Reshaping a minibinder against the HMG-CoA lyase YngG

The starting design is a helical minibinder of 80 residues: SASVSAFDLFFVFMQAFQNMDDDDDNVEPLREILNLLLETGDPELMDQALEMLERSIADGGDSPALRRLARDVRRKWDRR

Its target is the bacterial hydroxymethylglutaryl-CoA lyase YngG: MAAQQVEIVEVGPRDGLQNEQTPLSVAQKVELIERLAAVGARRIEAVSFVNPKRVPQMAGAEEVMAEVPRSDAVSYIGLVLNRRGLDRALEAGVDEVNVAIPATDGFSRRNQGCSVDEMSDAFDDIAAAAADAGMPISATVSTAFGCPFDGETDPARVVGVARRAAAAGAVEIALADTIGVGVPHQVADLVGRVREVAAGARLRCHFHNTRNTGYANAHTAVEHGVAVLDASVGGFGGCPFAPGAAGNIATEDLVFQLERTGLPTGIDVTETARTGMWLGSALGTPPTALLGRAGVFPAPHQE

This is the structural model for those sequences.
Amino acid sequence: MAAQQVEIVEVGPRDGLQNEQTPLSVAQKVELIERLAAVGARRIEAVSFVNPKRVPQMAGAEEVMAEVPRSDAVSYIGLVLNRRGLDRALEAGVDEVNVAIPATDGFSRRNQGCSVDEMSDAFDDIAAAAADAGMPISATVSTAFGCPFDGETDPARVVGVARRAAAAGAVEIALADTIGVGVPHQVADLVGRVREVAAGARLRCHFHNTRNTGYANAHTAVEHGVAVLDASVGGFGGCPFAPGAAGNIATEDLVFQLERTGLPTGIDVTETARTGMWLGSALGTPPTALLGRAGVFPAPHQE
Amino acid sequence: SASVSAFDLFFVFMQAFQNMDDDDDNVEPLREILNLLLETGDPELMDQALEMLERSIADGGDSPALRRLARDVRRKWDRR
């Protein structure tokens, strides 16, 4: 069942910035978020409540949240890793929290320091505390399409993680292609399987374009009824040291594709591309997004 | 095995390093990733991984375990 419109979760301020080496000030981060709200982004992953000694770029989350514009038109998501991060998110006044749960033990042990089951245990605890505080929580199932340590990801593992997160109260479940290896057939299969166990949770997808499959995967997800997609303004959020390394699919490139397909997003594609160019200038790194250079659908030529 | 992409290994190293708590002395997950990256022989990504560790150590994010990890991996890399 194809979606009739697509909601973009703008992850540029968190996922897009996290690995960028050029530090941005709180004022610059707030300006990024203001620009993204102005282009029509209604959900913005604004901050991460990680250890600022490990991730200096994500420092100042509380200060950013104190200065971002607030209205009924925009909802801010905070990434949390543990109970302490949830407590910070609640005090900072985010509107939603997200927690990542890997689908593979090889990735979970190396990336999270615990097994998949242990991370699901932690999610249960965080979700219970979030419910007590009236805070919506979502789960991102990472390595859903493949794992650099375990290889192909067993779809039953993805379903198991999704089922448990939904039972714990996740209002939304995102399937993430963490290393950019997913392909359209896998997307169709996993979306169908996860829908059967989502228990009313919305489905969301988070694609990387590392191997140039991200936009095809996004198209397939929408054709199979996914109405929520993550994207990063300018396409930031890849490996900063590998030439041509793309990470997140770019908001402006995705929006151009979706709207040319007849699927409204509510996002101003031209101003989003300008924001991606502005962010690239602030970071000293050109966007991976193509639309800022190529422009939108051309107007008729006049002699 | 050397079949895993150096690019994927470096990306995972970045995330694993970023996810560590201040009081977490268990660097073995990082060591496993870095040993795999070293086996790929990619000099640019290996240099970047070492620089990332060394910058964190210099900027006050160090621990005895991280110092030992960086020293051990640099020694292995220099022997190639």

All structures and binding changes here are computed predictions, not measurements.

The binder's first helix lays Phe7, Phe10, Phe11, Val12 and Met14 against a surface made largely of target loops, while its Asp8 forms a salt bridge with target Arg211. The second helix meets target Arg110 and Phe149, and the third reaches target Phe241. Each round modifies the incumbent, the best design so far.

What happens to binding when the binder carries Gln18Phe and Met20Ser? Predicted binding deteriorates. Loop residue Ser20 gains a hydrogen bond to target Arg54, but Phe18 in the first helix cannot make glutamine's hydrogen bonds to target Gln18 and Asn19. Binder Asn19 and Gly61 also lose hydrogen bonds, so the polar losses may outweigh the gain.

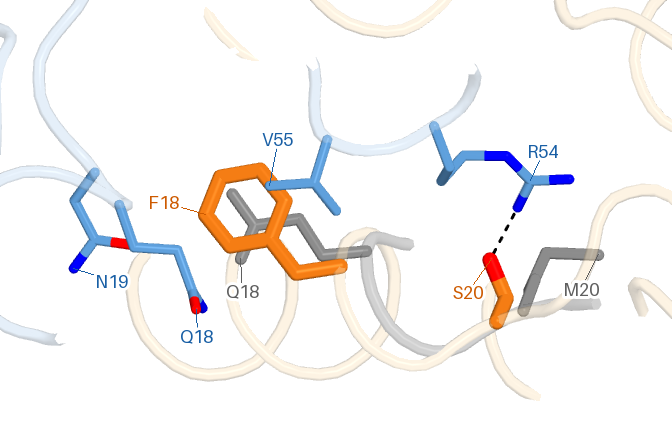
Gln18Phe and Met20Ser, with old side chains gray, new ones orange, and target Gln18, Asn19, Arg54 and Val55 blue. Throughout, dashed lines are the polar contacts of just the one model drawn; some don't hold up in repeat predictions, and the text doesn't count them.

What is the predicted effect of Ser5Glu and Leu36Ile? Negative. Ile36 in the second helix still meets target Phe149, but Glu5 loses serine's faint contact with target Arg211. Binder Val4 and Phe7 leave target Pro148 and Ala245, respectively, suggesting that the start of the first helix is disturbed.

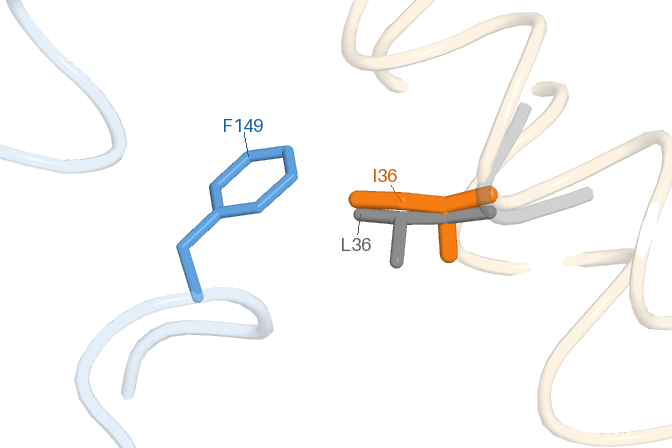
Leu36Ile beside target Phe149.

Do Phe7Val, Asp8Tyr and Gln15Thr give the target a stronger partner? No, a weaker one is predicted. The variant cannot be placed reliably, so its contacts are unknown. Removing both Phe7's broad packing and Asp8's charge plausibly loosens the first helix's hold.

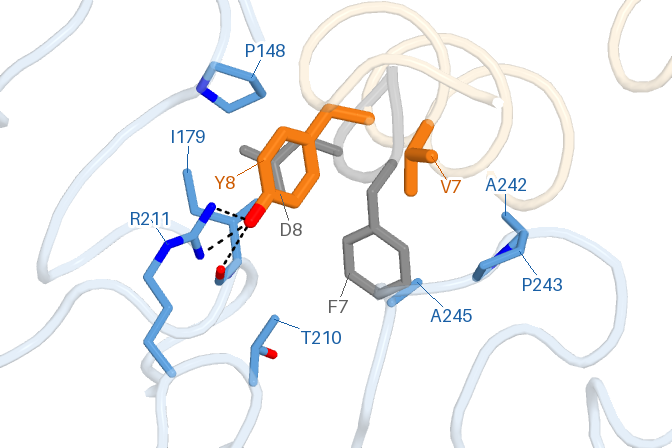
Asp8Tyr and Phe7Val among target residues including Ile179, Thr210, Arg211 and Ala245.

If we introduce Arg55His, should the binder improve? No, expect no meaningful change, and the incumbent stays. Arg55 in the third helix only grazes target Gln21 and histidine finds no lasting partner, so there seems little to lose.

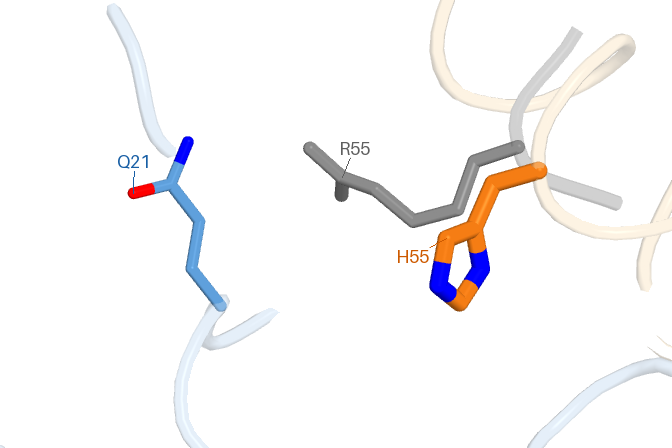
Arg55His near target Gln21.

Do Leu9His and Ala16Ser favour or disfavour binding? They are predicted to disfavour it strongly. In the incumbent's first helix, Leu9 brushes target Phe149 and Ala16's backbone hydrogen-bonds to target Asn111. The variant's placement is uncertain, so poor tolerance of polar groups here is only an inference.

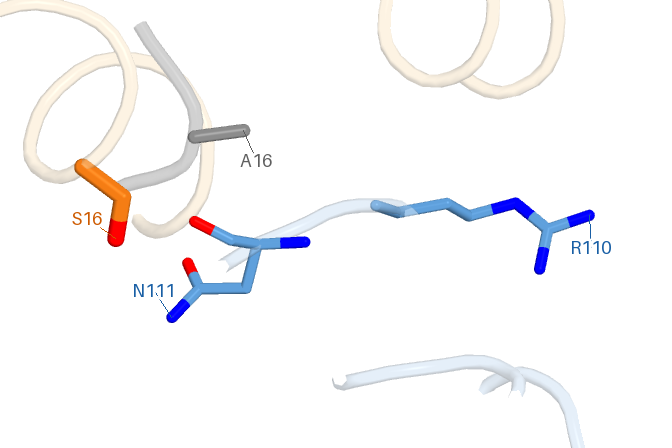
Ala16Ser near target Arg110 and Asn111, with the variant laid onto the earlier design's pose.

What happens with Ser5Ala, Gln18Met and Met20Phe? Modelled binding deteriorates. Met18 still lies against target Gln18 and Val55 but gives up glutamine's hydrogen bonds, as Phe18 does, which may explain the decline. Phe20's backbone bonds to target Arg54 while Gly61's lets go, and Ala5 has no stable contact.

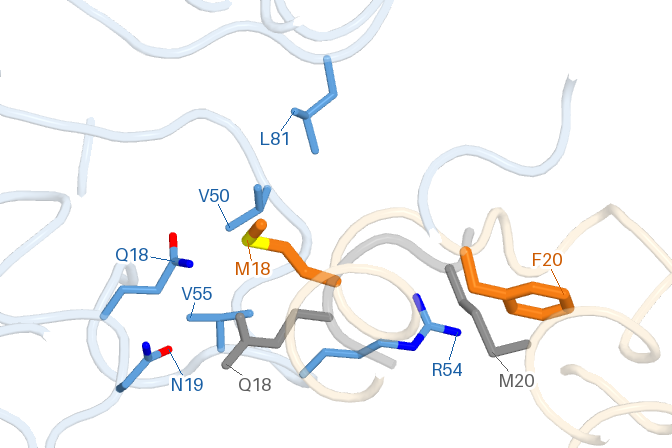
Gln18Met and Met20Phe among target residues including Gln18, Asn19, Arg54 and Val55.

What is the computed effect of Asp22Gln? Neutral, so it is not kept. This loop position trades a hydrogen bond to target Asn51 and a salt bridge with Lys53 for glancing contacts. Either those bonds add little, or binder Phe17's new contact with target Arg54 compensates.

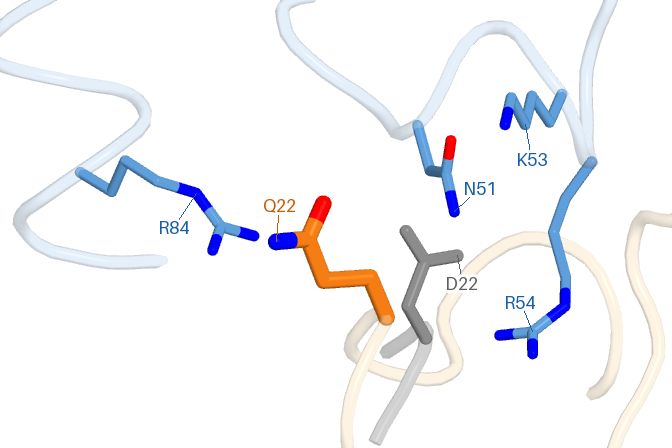
Asp22Gln with target Asn51, Lys53, Arg54 and Arg84.

Do Glu32Lys and Gly61Leu make a stronger partner than the incumbent? No, the prediction is a weaker one. Lys32 replaces the second helix's salt bridge to target Arg110 with a like charge. Loop residue Leu61 rests against target Lys53 and Arg54 but loses glycine's backbone hydrogen bond to the latter. Either substitution could be responsible.

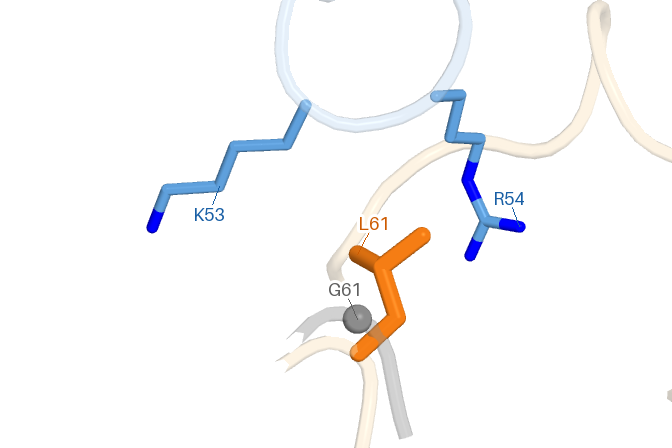
Gly61Leu beside target Lys53 and Arg54.

Should we expect Phe10Ala to improve the binder? Yes, improvement is expected, and this becomes the incumbent. Phe10 in the first helix touches target Cys239 and Phe241, whereas alanine reaches only Phe241. Binder Phe11 now meets Cys239 and binder Met14 meets Phe241, suggesting that removing the ring lets its neighbours settle in. The gain comes despite binder Gln18 losing its hydrogen bond to target Asn19.

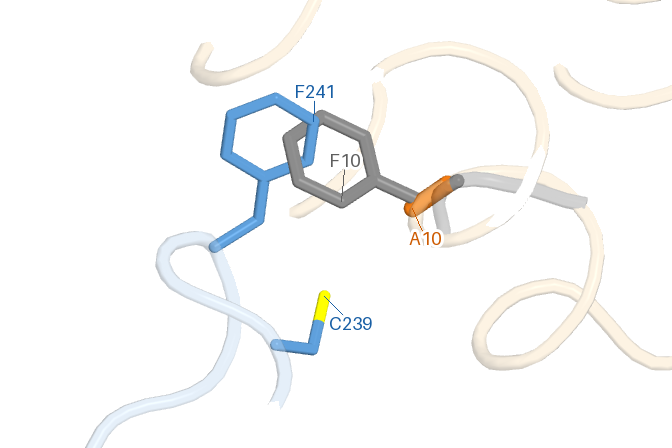
Phe10Ala beside target Cys239 and Phe241.

Does Leu9Ile favour or disfavour binding? It disfavours predicted binding. Leucine's light touch on target Phe149 disappears, a loss that hardly explains the result. Isoleucine branches closer to the backbone and may suit this helix less well.

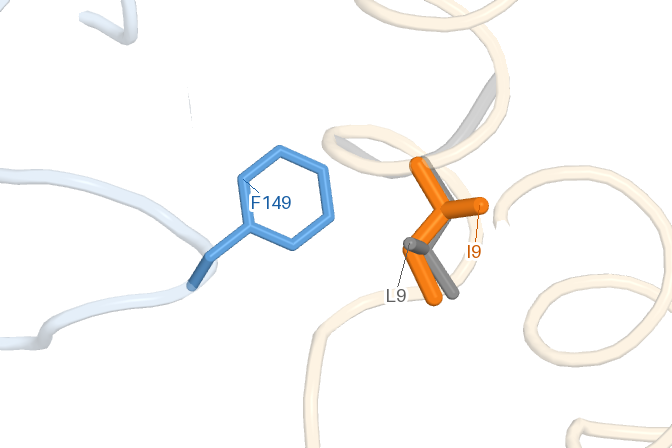
Leu9Ile near target Phe149.

What happens when the binder carries Asp8Tyr as its only new substitution? Binding is expected to deteriorate. Tyrosine contacts target Pro148 and Ile179, but the salt bridge to Arg211 becomes a hydrogen bond, and binder Phe7 loses target Thr210 and Ala245. A compact acid probably complements the arginine without displacing its neighbour.

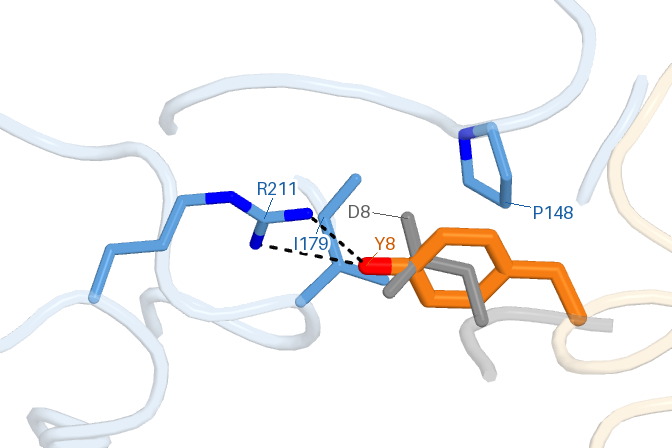
Asp8Tyr with target Pro148, Ile179 and Arg211.

What is the predicted effect of Pro29Gly and Gly60Asn? Positive, and both are carried forward. Asn60 in the third helix leans on target Lys53, which glycine scarcely reaches. Gly29 eases away from target Arg110, while binder Glu32 now nestles against it. Either the added side chain or relief in the second helix could account for the gain.

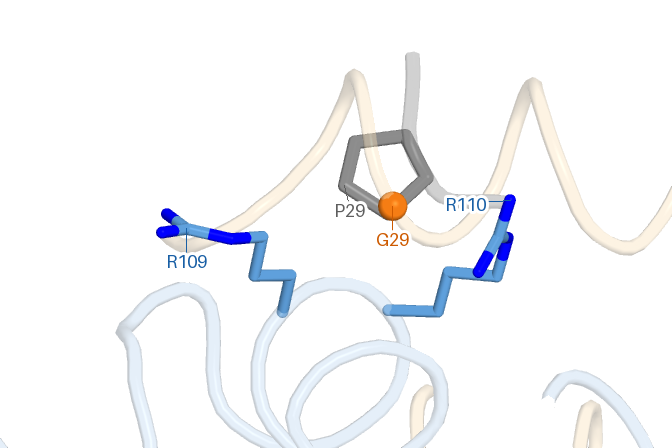
Pro29Gly near target Arg109 and Arg110.

Do Met14His, Glu32Asp and Met52Phe give the target a stronger partner? Yes, a stronger one is predicted, and it becomes the incumbent. His14 keeps contact with target Pro240 and Phe241 and adds a hydrogen bond to target Asn19. Phe52 in the third helix offers Phe241 an aromatic neighbour, while Asp32 stays against target Arg110 without the salt bridge. The new bond and ring may both help, but this round cannot separate them.

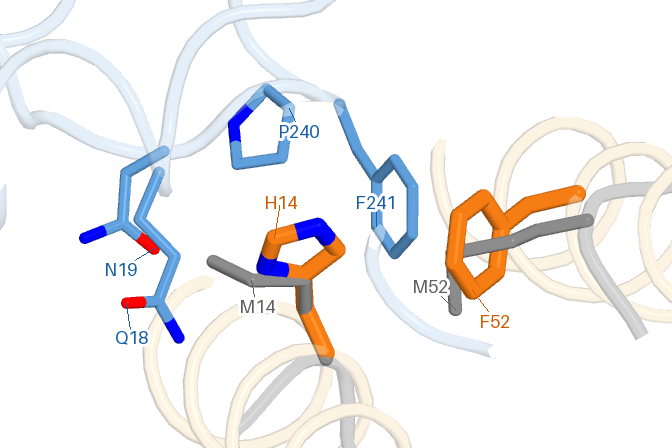
Met14His and Met52Phe with target Gln18, Asn19, Pro240 and Phe241.

If we introduce Gln48Lys, should the binder improve? No, expect about the same binding, so the incumbent stands. Lysine retains this third-helix contact with target Phe241 and adds a hydrogen bond to its backbone, perhaps merely replacing one made with water.

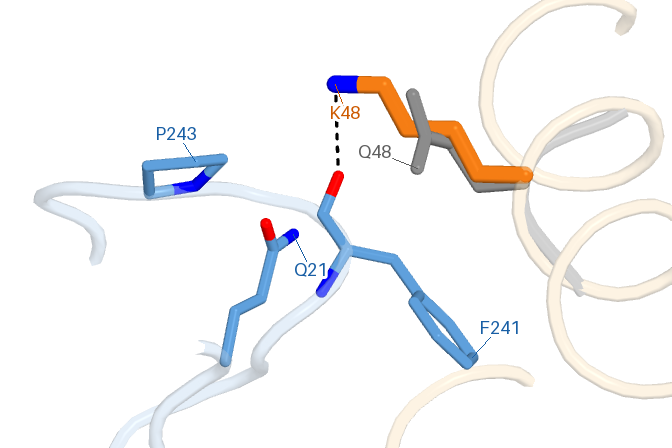
Gln48Lys with target Gln21, Phe241 and Pro243.

Do Phe13Leu and Ser56Leu favour or disfavour binding? They strongly disfavour modelled binding. Leu13 in the first helix still meets target Phe241, and position 56 in the third still only skims target Arg54. However, binder Phe7, Asp23 and Ala49 lose contacts with target Cys239, Lys53 and Phe241, respectively, suggesting a wider shift in fit.

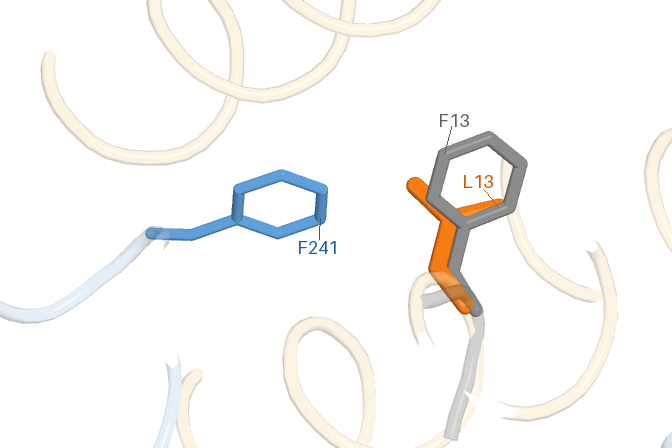
Phe13Leu beside target Phe241.

What happens to binding with Phe13His and Asp23Gln? It is predicted to deteriorate. His13 stays against target Phe241, but binder Ala49 again loses that contact. Loop residue 23 exchanges salt bridges with target Lys53 and Arg54 for a hydrogen bond to Arg84. New polar contacts from neighbouring loop residues apparently do not make up the difference.

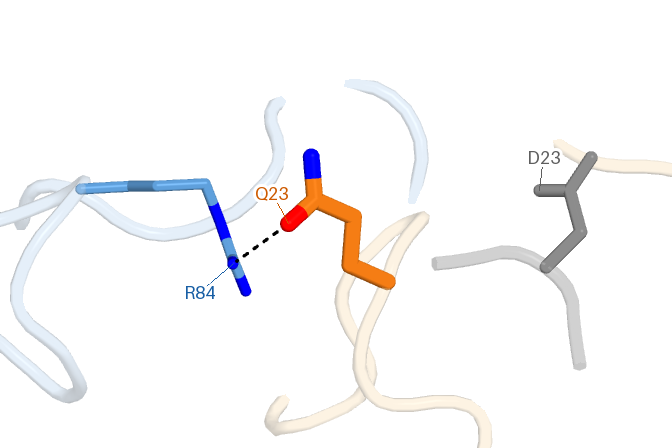
Asp23Gln near target Arg84, with the old binder laid onto the new pose.

The best design carries Phe10Ala, Met14His, Pro29Gly, Glu32Asp, Met52Phe and Gly60Asn. It has a confidently modelled interface and is predicted to bind far better than the start: SASVSAFDLAFVFHQAFQNMDDDDDNVEGLRDILNLLLETGDPELMDQALEFLERSIADNGDSPALRRLARDVRRKWDRR

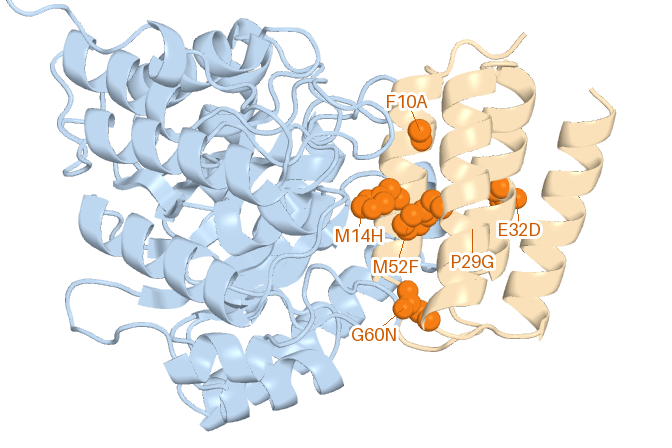
The whole final complex, with the target pale blue, the binder pale orange and side chains that differ from the start as orange spheres.

What does this target want from a binder? The predictions favour a first helix with a largely nonpolar face: Phe7 and Phe11 around target Cys239, Leu9 and Val12 by target Phe149, and a small residue at position 10. Target Phe241 is surrounded by binder Phe13, His14 and third-helix residues including Ala49 and Phe52. Around that core, they favour Asp8 opposite target Arg211, hydrogen-bonding side chains at 14 and 18, and acids at 21 and 23 facing target Arg84, Lys53 and Arg54.

Single substitutions argue against tyrosine at 8, isoleucine at 9 and phenylalanine at 10, while positions 22, 48 and 55 tolerate the replacements tried. With less certainty, since the changes come in combinations, the predictions also discourage shrinking Phe7, replacing Phe13 or Gly61, making position 18 nonpolar, and placing a positive charge at 32 beside target Arg110.